# Designing a minibinder for a polyketide cyclase family protein

The target is a polyketide cyclase / dehydrase and lipid transport protein from Actinomycetes.

Target sequence: MRVYEIDRSVAIRRPPDAVFALLADVQDVEPIPRRAPVEMVKEPLGATRIGTRWHERVRLLPGWWLRIESVVTELREPNLLGMDFRSRPWSGHLTYEISTDGDRGSVLHHHEILRVHRPLSALTRPIGRALERHIRERLADLRLVLEEGAPT

Starting binder sequence: MWTEEQRFEKVERWGKELEEIVKKFGEDSEVAKKAREKLEEYREMAKNPKLFVEAIYENYLFKKELYKEAE

Computed backbone of the complex, before any changes:
């Protein structure tokens, strides 16, 4: 088993509650298009809270689906959202911390611990690079989405 | 950036979630009528990427309100 830990932040010109509102509905924020087909079920429905779960299926090959389960473990609106996630090849924990940045902005901090199981853990460098790229690209996409609709 | 099709798919998912939340109040309840009105507003907002970001925030707030009433 290999463990990866990544921290990355982005400054966003929207207040913390707007950033939190987007992140709270995880199934709706996936930066698409042209990714593997994804099915996601939220349980229970309604406002996200500690204990809210997502059951996610990602199609990796025709007829082969990866199952990922996530559960909210930390929540302090509008500043903190934390989740445990688990699948066969990996598991871990991620947090989003949102702090005020000036009069009209936020800093969104993504902290993630990823535990990669055998045999996938043998690809240590490629996985670490892929994780960092994924997080960087996700934060950039979130910033772009949030700032396009920013009120003046 | 999401495509228009993706934005509409998200709004329809929101609609199904709202329907489930308000089911216990009855189809003719004031709460269920308000949820259907909000869903139509979100459909209109989804036509414009900038308005869609506002729809995300409004839906988040509306679900919190509904959840309080469901309790």
């Amino acid at each position: 088993m290999r463990v990866y830990e990544i921290d990355r932040s982005v400054a966003i010109r929207r207040p913390p509650d707007a950033v939190f509102a987007l992140l709270a509905d995880v199934q709706d924020v996936e930066p698409i298009p042209r990714r593997a087909p994804v099915e996601m079920v939220k349980e229970p429905l309604g406002a996200t809270r500690i204990g809210t779960r997502w059951h996610e299926r990602v199609r990796l090959l025709p007829g082969w689906w990866l199952r990922i389960e996530s559960v909210v473990t930390e929540l302090r609106e509008p500043n903190l959202l934390g989740m445990d996630f688990r699948s066969r090849p990996w598991s871990g924990h991620l947090t989003y911390e949102i702090s005020t940045d000036g009069d009209r902005g936020s800093v969104l901090h993504h902290h993630e611990i990823l535990r990669v199981h055998r045999p996938l853990s043998a690809l240590t460098r490629p996985i670490g690079r892929a994780l960092e790229r994924h997080i960087r690209e996700r934060l950039a996409d979130l910033r772009l989405v949030l700032e396009e609709g920013a009120p003046t | 950036m999401w495509t228009e099709e993706q934005r509409f798919e998200k709004v329809e998912r929101w609609g199904k979630e709202l329907e489930e939340i308000v089911k216990k109040f009855g189809e003719d309840s004031e709460v269920a009528k308000k949820a259907r009105e909000k869903l139509e507003e979100y459909r209109e907002m989804a036509k414009n990427p900038k308005l869609f970001v506002e729809a995300i925030y409004e839906n988040y707030l509306f679900k919190k309100e509904l959840y309080k009433e469901a309790e």

Every structure and change in binding described here is a computed prediction rather than a measurement.

## The far end of the binder's helix 3

Design 1. What does Y67E do to the starting binder?

Result: It is predicted to strengthen binding greatly. Binder Tyr67 rests against Gly46 in a target loop. Glutamate keeps that contact, reaches target Ala47, hydrogen-bonds to its backbone and forms a salt bridge with target Arg49. A carboxylate appears well matched to this loop, and the design becomes the incumbent, the best so far and the base for further mutations.

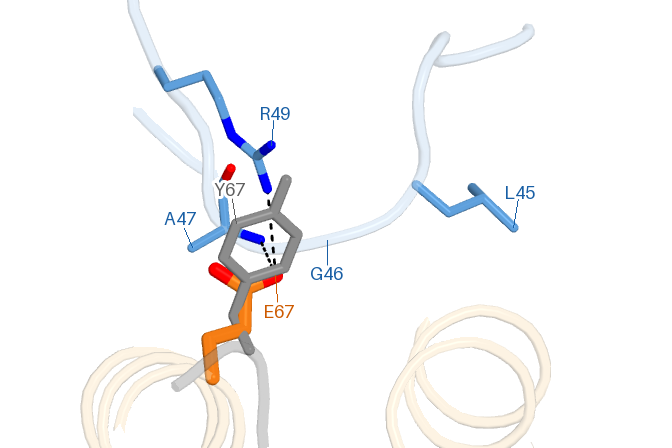
Y67E beside target Leu45, Gly46, Ala47 and Arg49, with the old side chain gray, the new one orange and the target's residues blue. Each close-up shows one of several predicted models, with close polar atoms joined by dashes; some don't hold up in repeat predictions, and the text doesn't count them.

Design 2. How does E67F compare with the incumbent?

Result: Binding is predicted to weaken, so binder Glu67 stays. Phenylalanine lies against target Ala47 and Arg49 but can form neither the hydrogen bond nor the salt bridge. Packing alone seems a poor substitute.

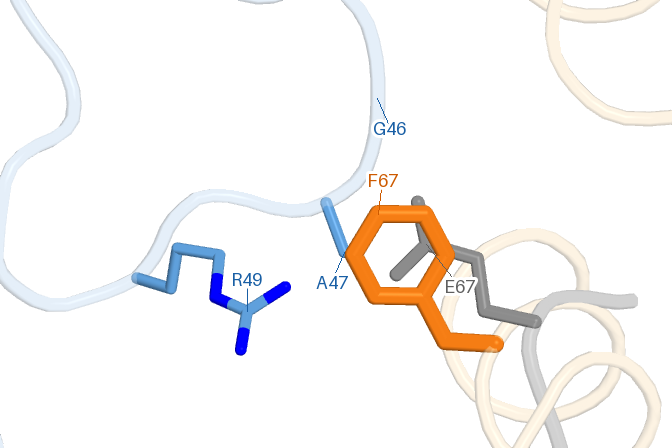
E67F with target Gly46, Ala47 and Arg49.

Design 3. What follows from K64H, a helical turn earlier?

Result: The mutation is predicted to weaken binding and is dropped. Binder Lys64 forms a salt bridge with target Glu77, whereas histidine touches target Ala47 instead. Shorter and mostly uncharged, it probably cannot serve as the acid's partner.

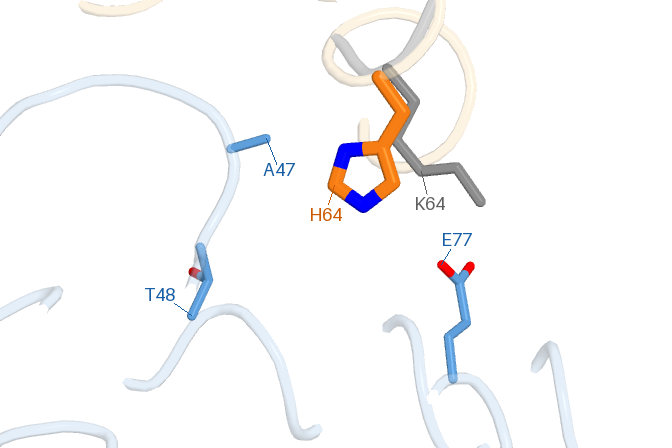
K64H with target Ala47, Thr48 and Glu77.

Design 4. What is the effect of Y60T?

Result: Predicted binding weakens, and the incumbent stands. Binder Tyr60 sits against target Phe20, Ala21 and Glu77 and hydrogen-bonds to that glutamate. Threonine touches only Ala21, which suggests it is too small to cover the patch.

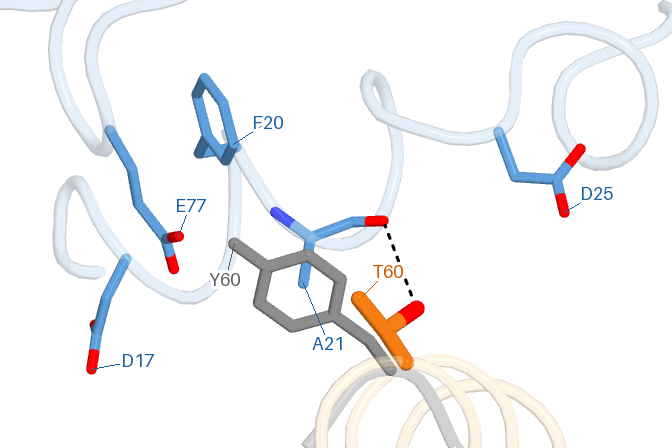
Y60T with target Phe20, Ala21 and Glu77.

Design 5. And Y60F, at the same position?

Result: This is predicted to strengthen binding and is carried forward. Phenylalanine keeps the ring's contacts with target Phe20, Ala21 and Glu77 while giving up the hydrogen bond. The ring seems to be the useful part, and tyrosine's hydroxyl may cost more to accommodate than it returns.

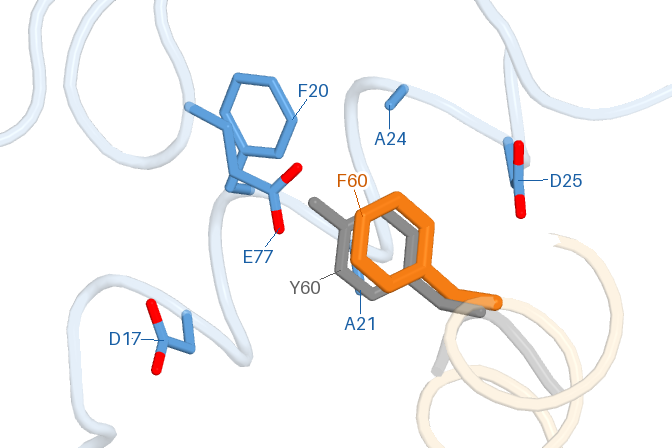
Y60F with target Phe20, Ala21, Ala24 and Glu77.

## Helix 1 alongside helix 3

Design 6. How do M1I, Q6I and E67Y fare together?

Result: They are predicted to weaken binding, and none is kept. Binder Met1, in the N-terminal loop, and Gln6, in helix 1, touch target Leu144 and Pro31 respectively, while neither isoleucine finds a lasting partner. Binder Tyr67 hydrogen-bonds to target Arg49 but lacks the salt bridge and the bond to target Ala47. That loss fits design 1, though the mutations' shares cannot be separated.

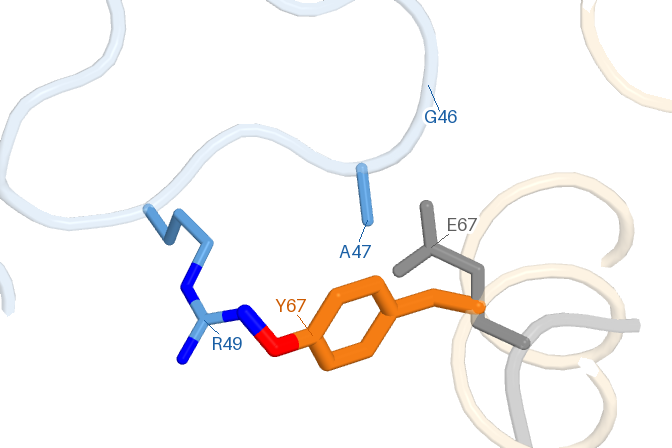
E67Y with target Gly46, Ala47 and Arg49.

Design 7. What about Q6M, K10R and F60Y?

Result: The combination is predicted to weaken binding and is set aside. Binder Met6 loses touch with target Pro31. In helix 1, binder Arg10 keeps lysine's salt bridge to target Asp28 but not its hydrogen bond to that residue's backbone. Binder Tyr60 regains its bond to target Glu77, yet reverses design 5, which may explain part of the decline.

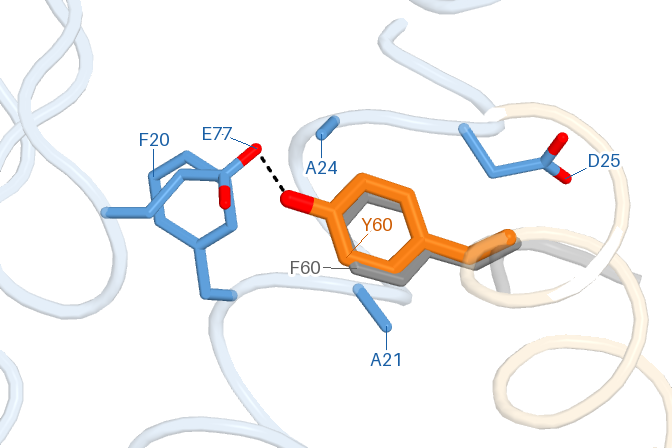
F60Y with target Phe20, Ala21, Ala24 and Glu77.

Design 8. What does E17K do in helix 1?

Result: It is predicted to weaken binding greatly, so the glutamate stays. Binder Glu17 forms a salt bridge with target Lys42, lies against target Leu45 and Gly46, and hydrogen-bonds to the Gly46 backbone. With lysine, the binder cannot be placed reliably on the target. Repulsion from Lys42 is a plausible cause.

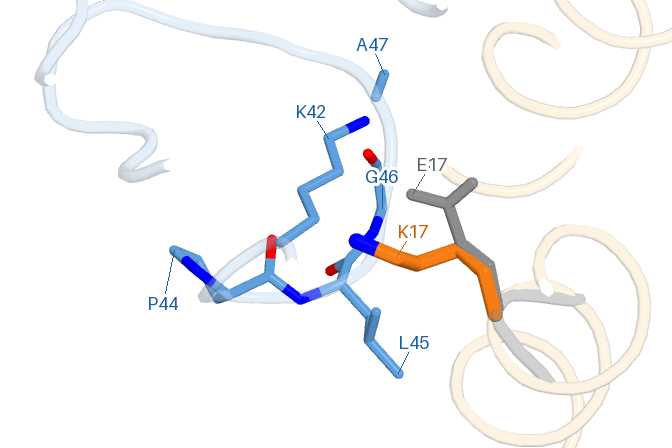
E17K laid onto the incumbent's pose, near target Lys42, Leu45 and Gly46.

Design 9. What comes of combining R13K, Y57H and F60D?

Result: Predicted binding weakens sharply, and the incumbent holds. The binder adopts a different pose, without the salt bridge from its Arg13 to target Asp28. Binder Tyr57, in helix 3, covers target Asp17, Ala18 and Ala21, but histidine meets target Pro33, Asp141 and Leu144 instead. Binder Asp60 also moves to Leu144. Replacing both large rings may unseat helix 3, although no mutation is isolated.

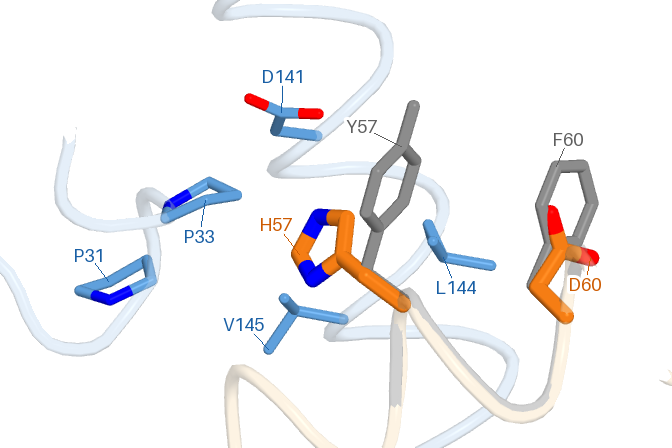
Y57H and F60D near target Pro33, Asp141 and Leu144, with the old binder laid onto the new pose.

Design 10. How does the binder respond to K10D, E17K and K50E?

Result: Binding is predicted to weaken greatly, and all are discarded. In the incumbent, binder Lys10 pairs with target Asp28 and binder Glu17 with target Lys42, while Lys50 in helix 3 only grazes target Glu148 and Gly149. The variant has no dependable pose. E17K does similar damage alone, so little can be said about the other reversals.

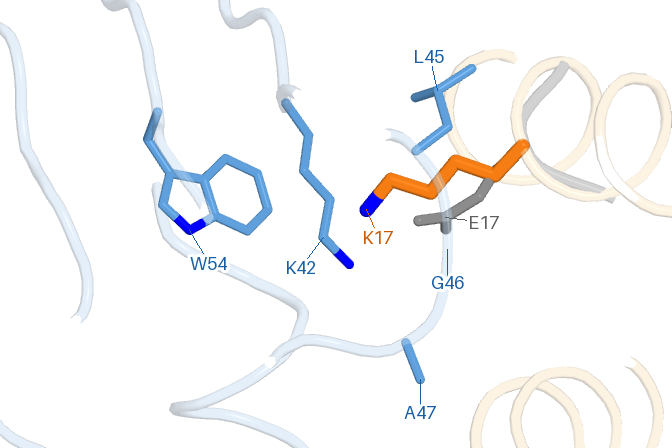
E17K near target Lys42, Leu45 and Gly46, with this variant laid onto the incumbent's pose.

Design 11. What does Q6M do by itself?

Result: Predicted binding is essentially unchanged, and the mutation is not adopted. Methionine gives up glutamine's contact with target Pro31 and settles on nothing else, so that contact probably contributes little.

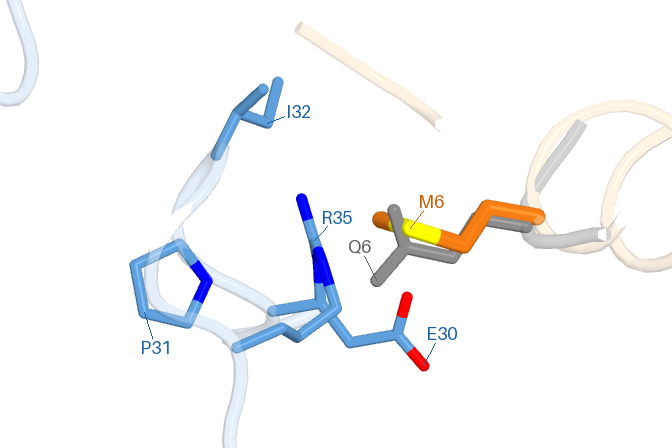
Q6M with target Glu30, Pro31, Ile32 and Arg35.

Design 12. How does R13N, also in helix 1, compare?

Result: It leaves predicted binding about level, and the incumbent remains. The salt bridge from binder Arg13 to target Asp28 disappears, and asparagine makes no lasting contact. The bridge may be dispensable because binder Lys10 also pairs with that aspartate.

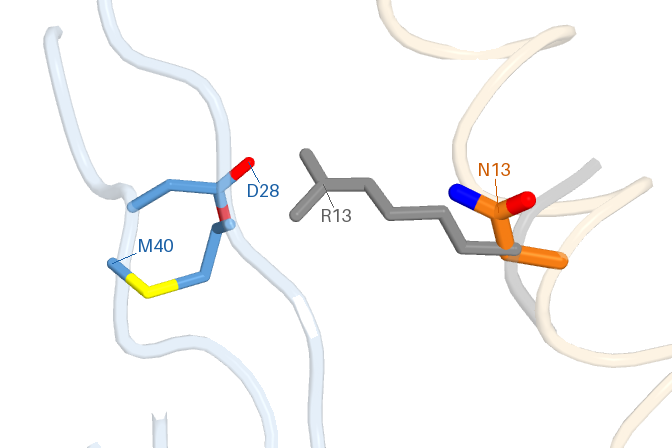
R13N with target Asp28 and Met40.

## Along the face of helix 3

Design 13. What happens with K63W?

Result: It is predicted to weaken binding greatly and is dropped. Binder Lys63 forms a salt bridge with target Asp25, despite lying near the positive target Lys42. Tryptophan trades that bridge for contact with target Gly46 and Ala47, while binder Glu17 and Ile21 lose their hold on Gly46. Both the missing charge and crowding of this loop may contribute.

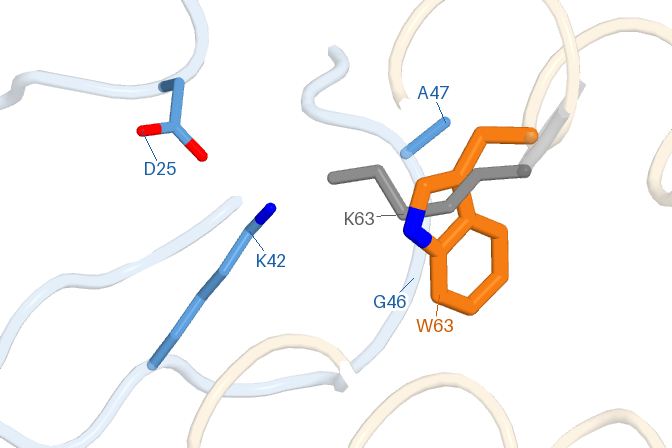
K63W with target Asp25, Lys42, Gly46 and Ala47.

Design 14. How does F60L fare?

Result: Binding is predicted to weaken severely, so the incumbent stays. Binder Phe60 covers target Phe20, Ala21 and Glu77, but the leucine variant yields no trustworthy pose to compare. The site apparently needs a flat ring, and hydrophobicity alone seems insufficient.

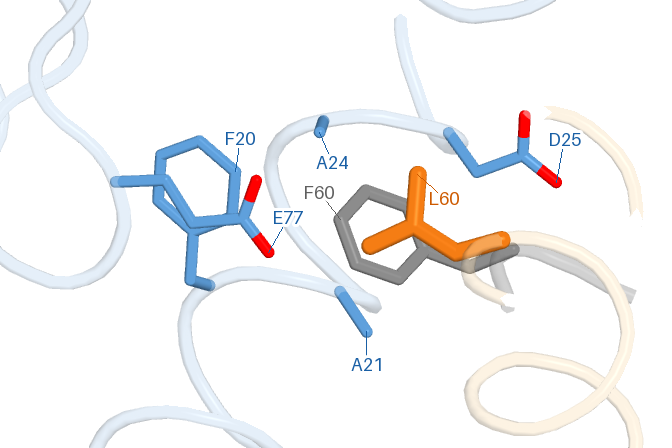
F60L with target Phe20, Ala21, Ala24 and Glu77.

Design 15. What do Q6M, I56W and F60H do together?

Result: They are predicted to strengthen binding, and this becomes the incumbent. Binder Trp56 keeps isoleucine's contacts with target Leu22 and Val26, adds target Asp25 and Val29, and hydrogen-bonds to the backbone of target Ala21. Binder His60 holds a ring against target Phe20 and Ala21 while bonding to target Glu77. Binder Met6 exchanges target Pro31 for Val29. Since Q6M alone is neutral, the new rings are likelier sources of the gain, but neither is tested separately.

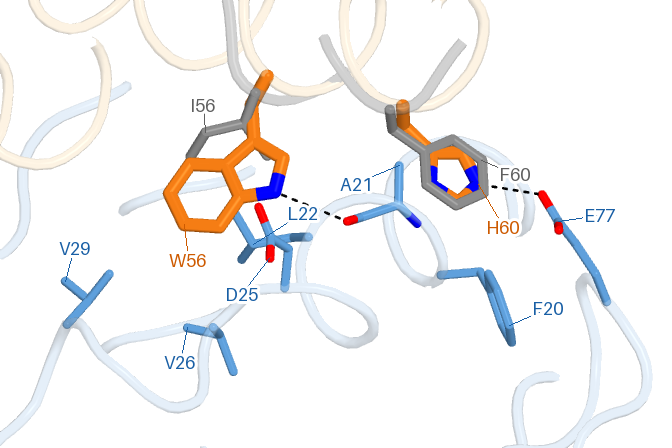
F60H and I56W with target Phe20, Ala21, Leu22, Asp25, Val26, Val29 and Glu77.

Design 16. What does H60Y do in this setting?

Result: Predicted binding weakens, so histidine is retained. Tyrosine keeps histidine's contacts and adds target Ala24, so the local contacts do not explain the loss. Elsewhere, binder Lys10 trades its salt bridges with target Asp25 and Asp28 for one with target Glu30, hinting that the larger ring shifts the binder.

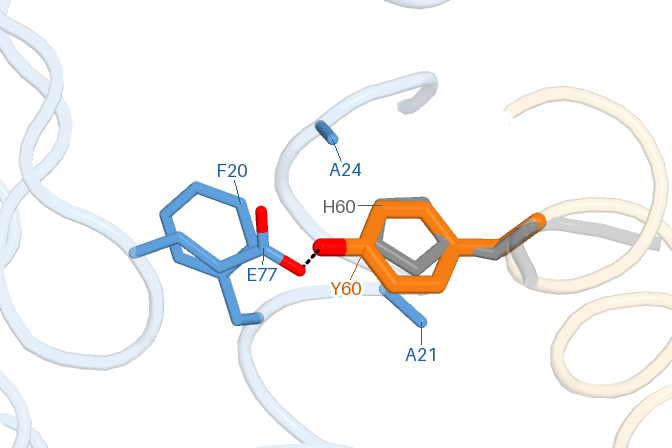
H60Y with target Phe20, Ala21, Ala24 and Glu77.

Design 17. What is the effect of E67L?

Result: It is predicted to weaken binding and is not kept. Leucine merely brushes target Ala47 and Arg49, without glutamate's hydrogen bond or salt bridge. As with tyrosine and phenylalanine, the missing carboxylate is the likely reason.

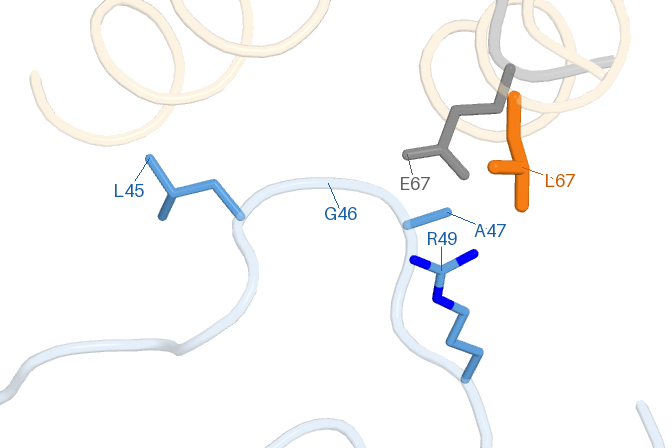
E67L with target Leu45, Gly46, Ala47 and Arg49.

Design 18. How does V53P, early in helix 3, compare?

Result: Binding is predicted to weaken, and valine stays. Binder Val53 rests on target Val145, while proline only skims target Arg14, Val145 and Leu146. Binder Met1 and Trp2 also lose contact with target Pro151. Proline lacks a backbone NH and may distort the helix as well as loosening its packing.

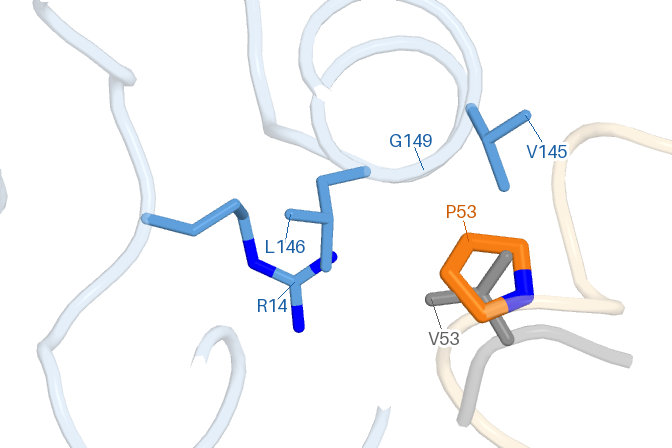
V53P with target Arg14, Val145, Leu146 and Gly149.

## The whole interface

The best overall is design 15, which differs from the start by Q6M, I56W, Y60H and Y67E. It is predicted to bind far more strongly than the starting binder, and its interface is modelled with confidence.

Final binder sequence: MWTEEMRFEKVERWGKELEEIVKKFGEDSEVAKKAREKLEEYREMAKNPKLFVEAWYENHLFKKELEKEAE

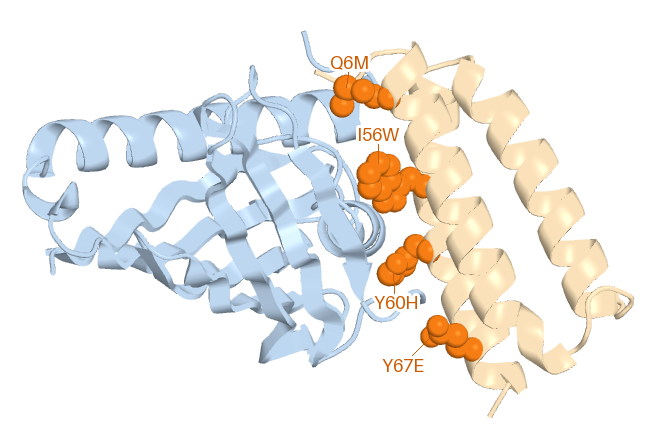
The final complex, with the target pale blue, the binder pale orange and the side chains that differ from the start as orange spheres.

The predictions favor aromatic binder side chains over the target surface from Asp17 to Val29. At binder position 60, phenylalanine and histidine each outperform tyrosine, while threonine and especially leucine fare poorly. Binder Trp56 and Tyr57 extend this cover, though their support comes only from combined mutations. Binder Val53 supplies nonpolar packing against target Val145.

Around these rings, the predictions favor complementary charges: binder Glu17 for target Lys42, binder Lys63 for target Asp25, binder Lys64 for target Glu77 and binder Glu67 for target Arg49. Binder positions 6 and 13 appear more tolerant. The predictions argue against a positive charge at binder position 17, proline at 53, tryptophan at 63, histidine at 64 and an uncharged side chain at 67.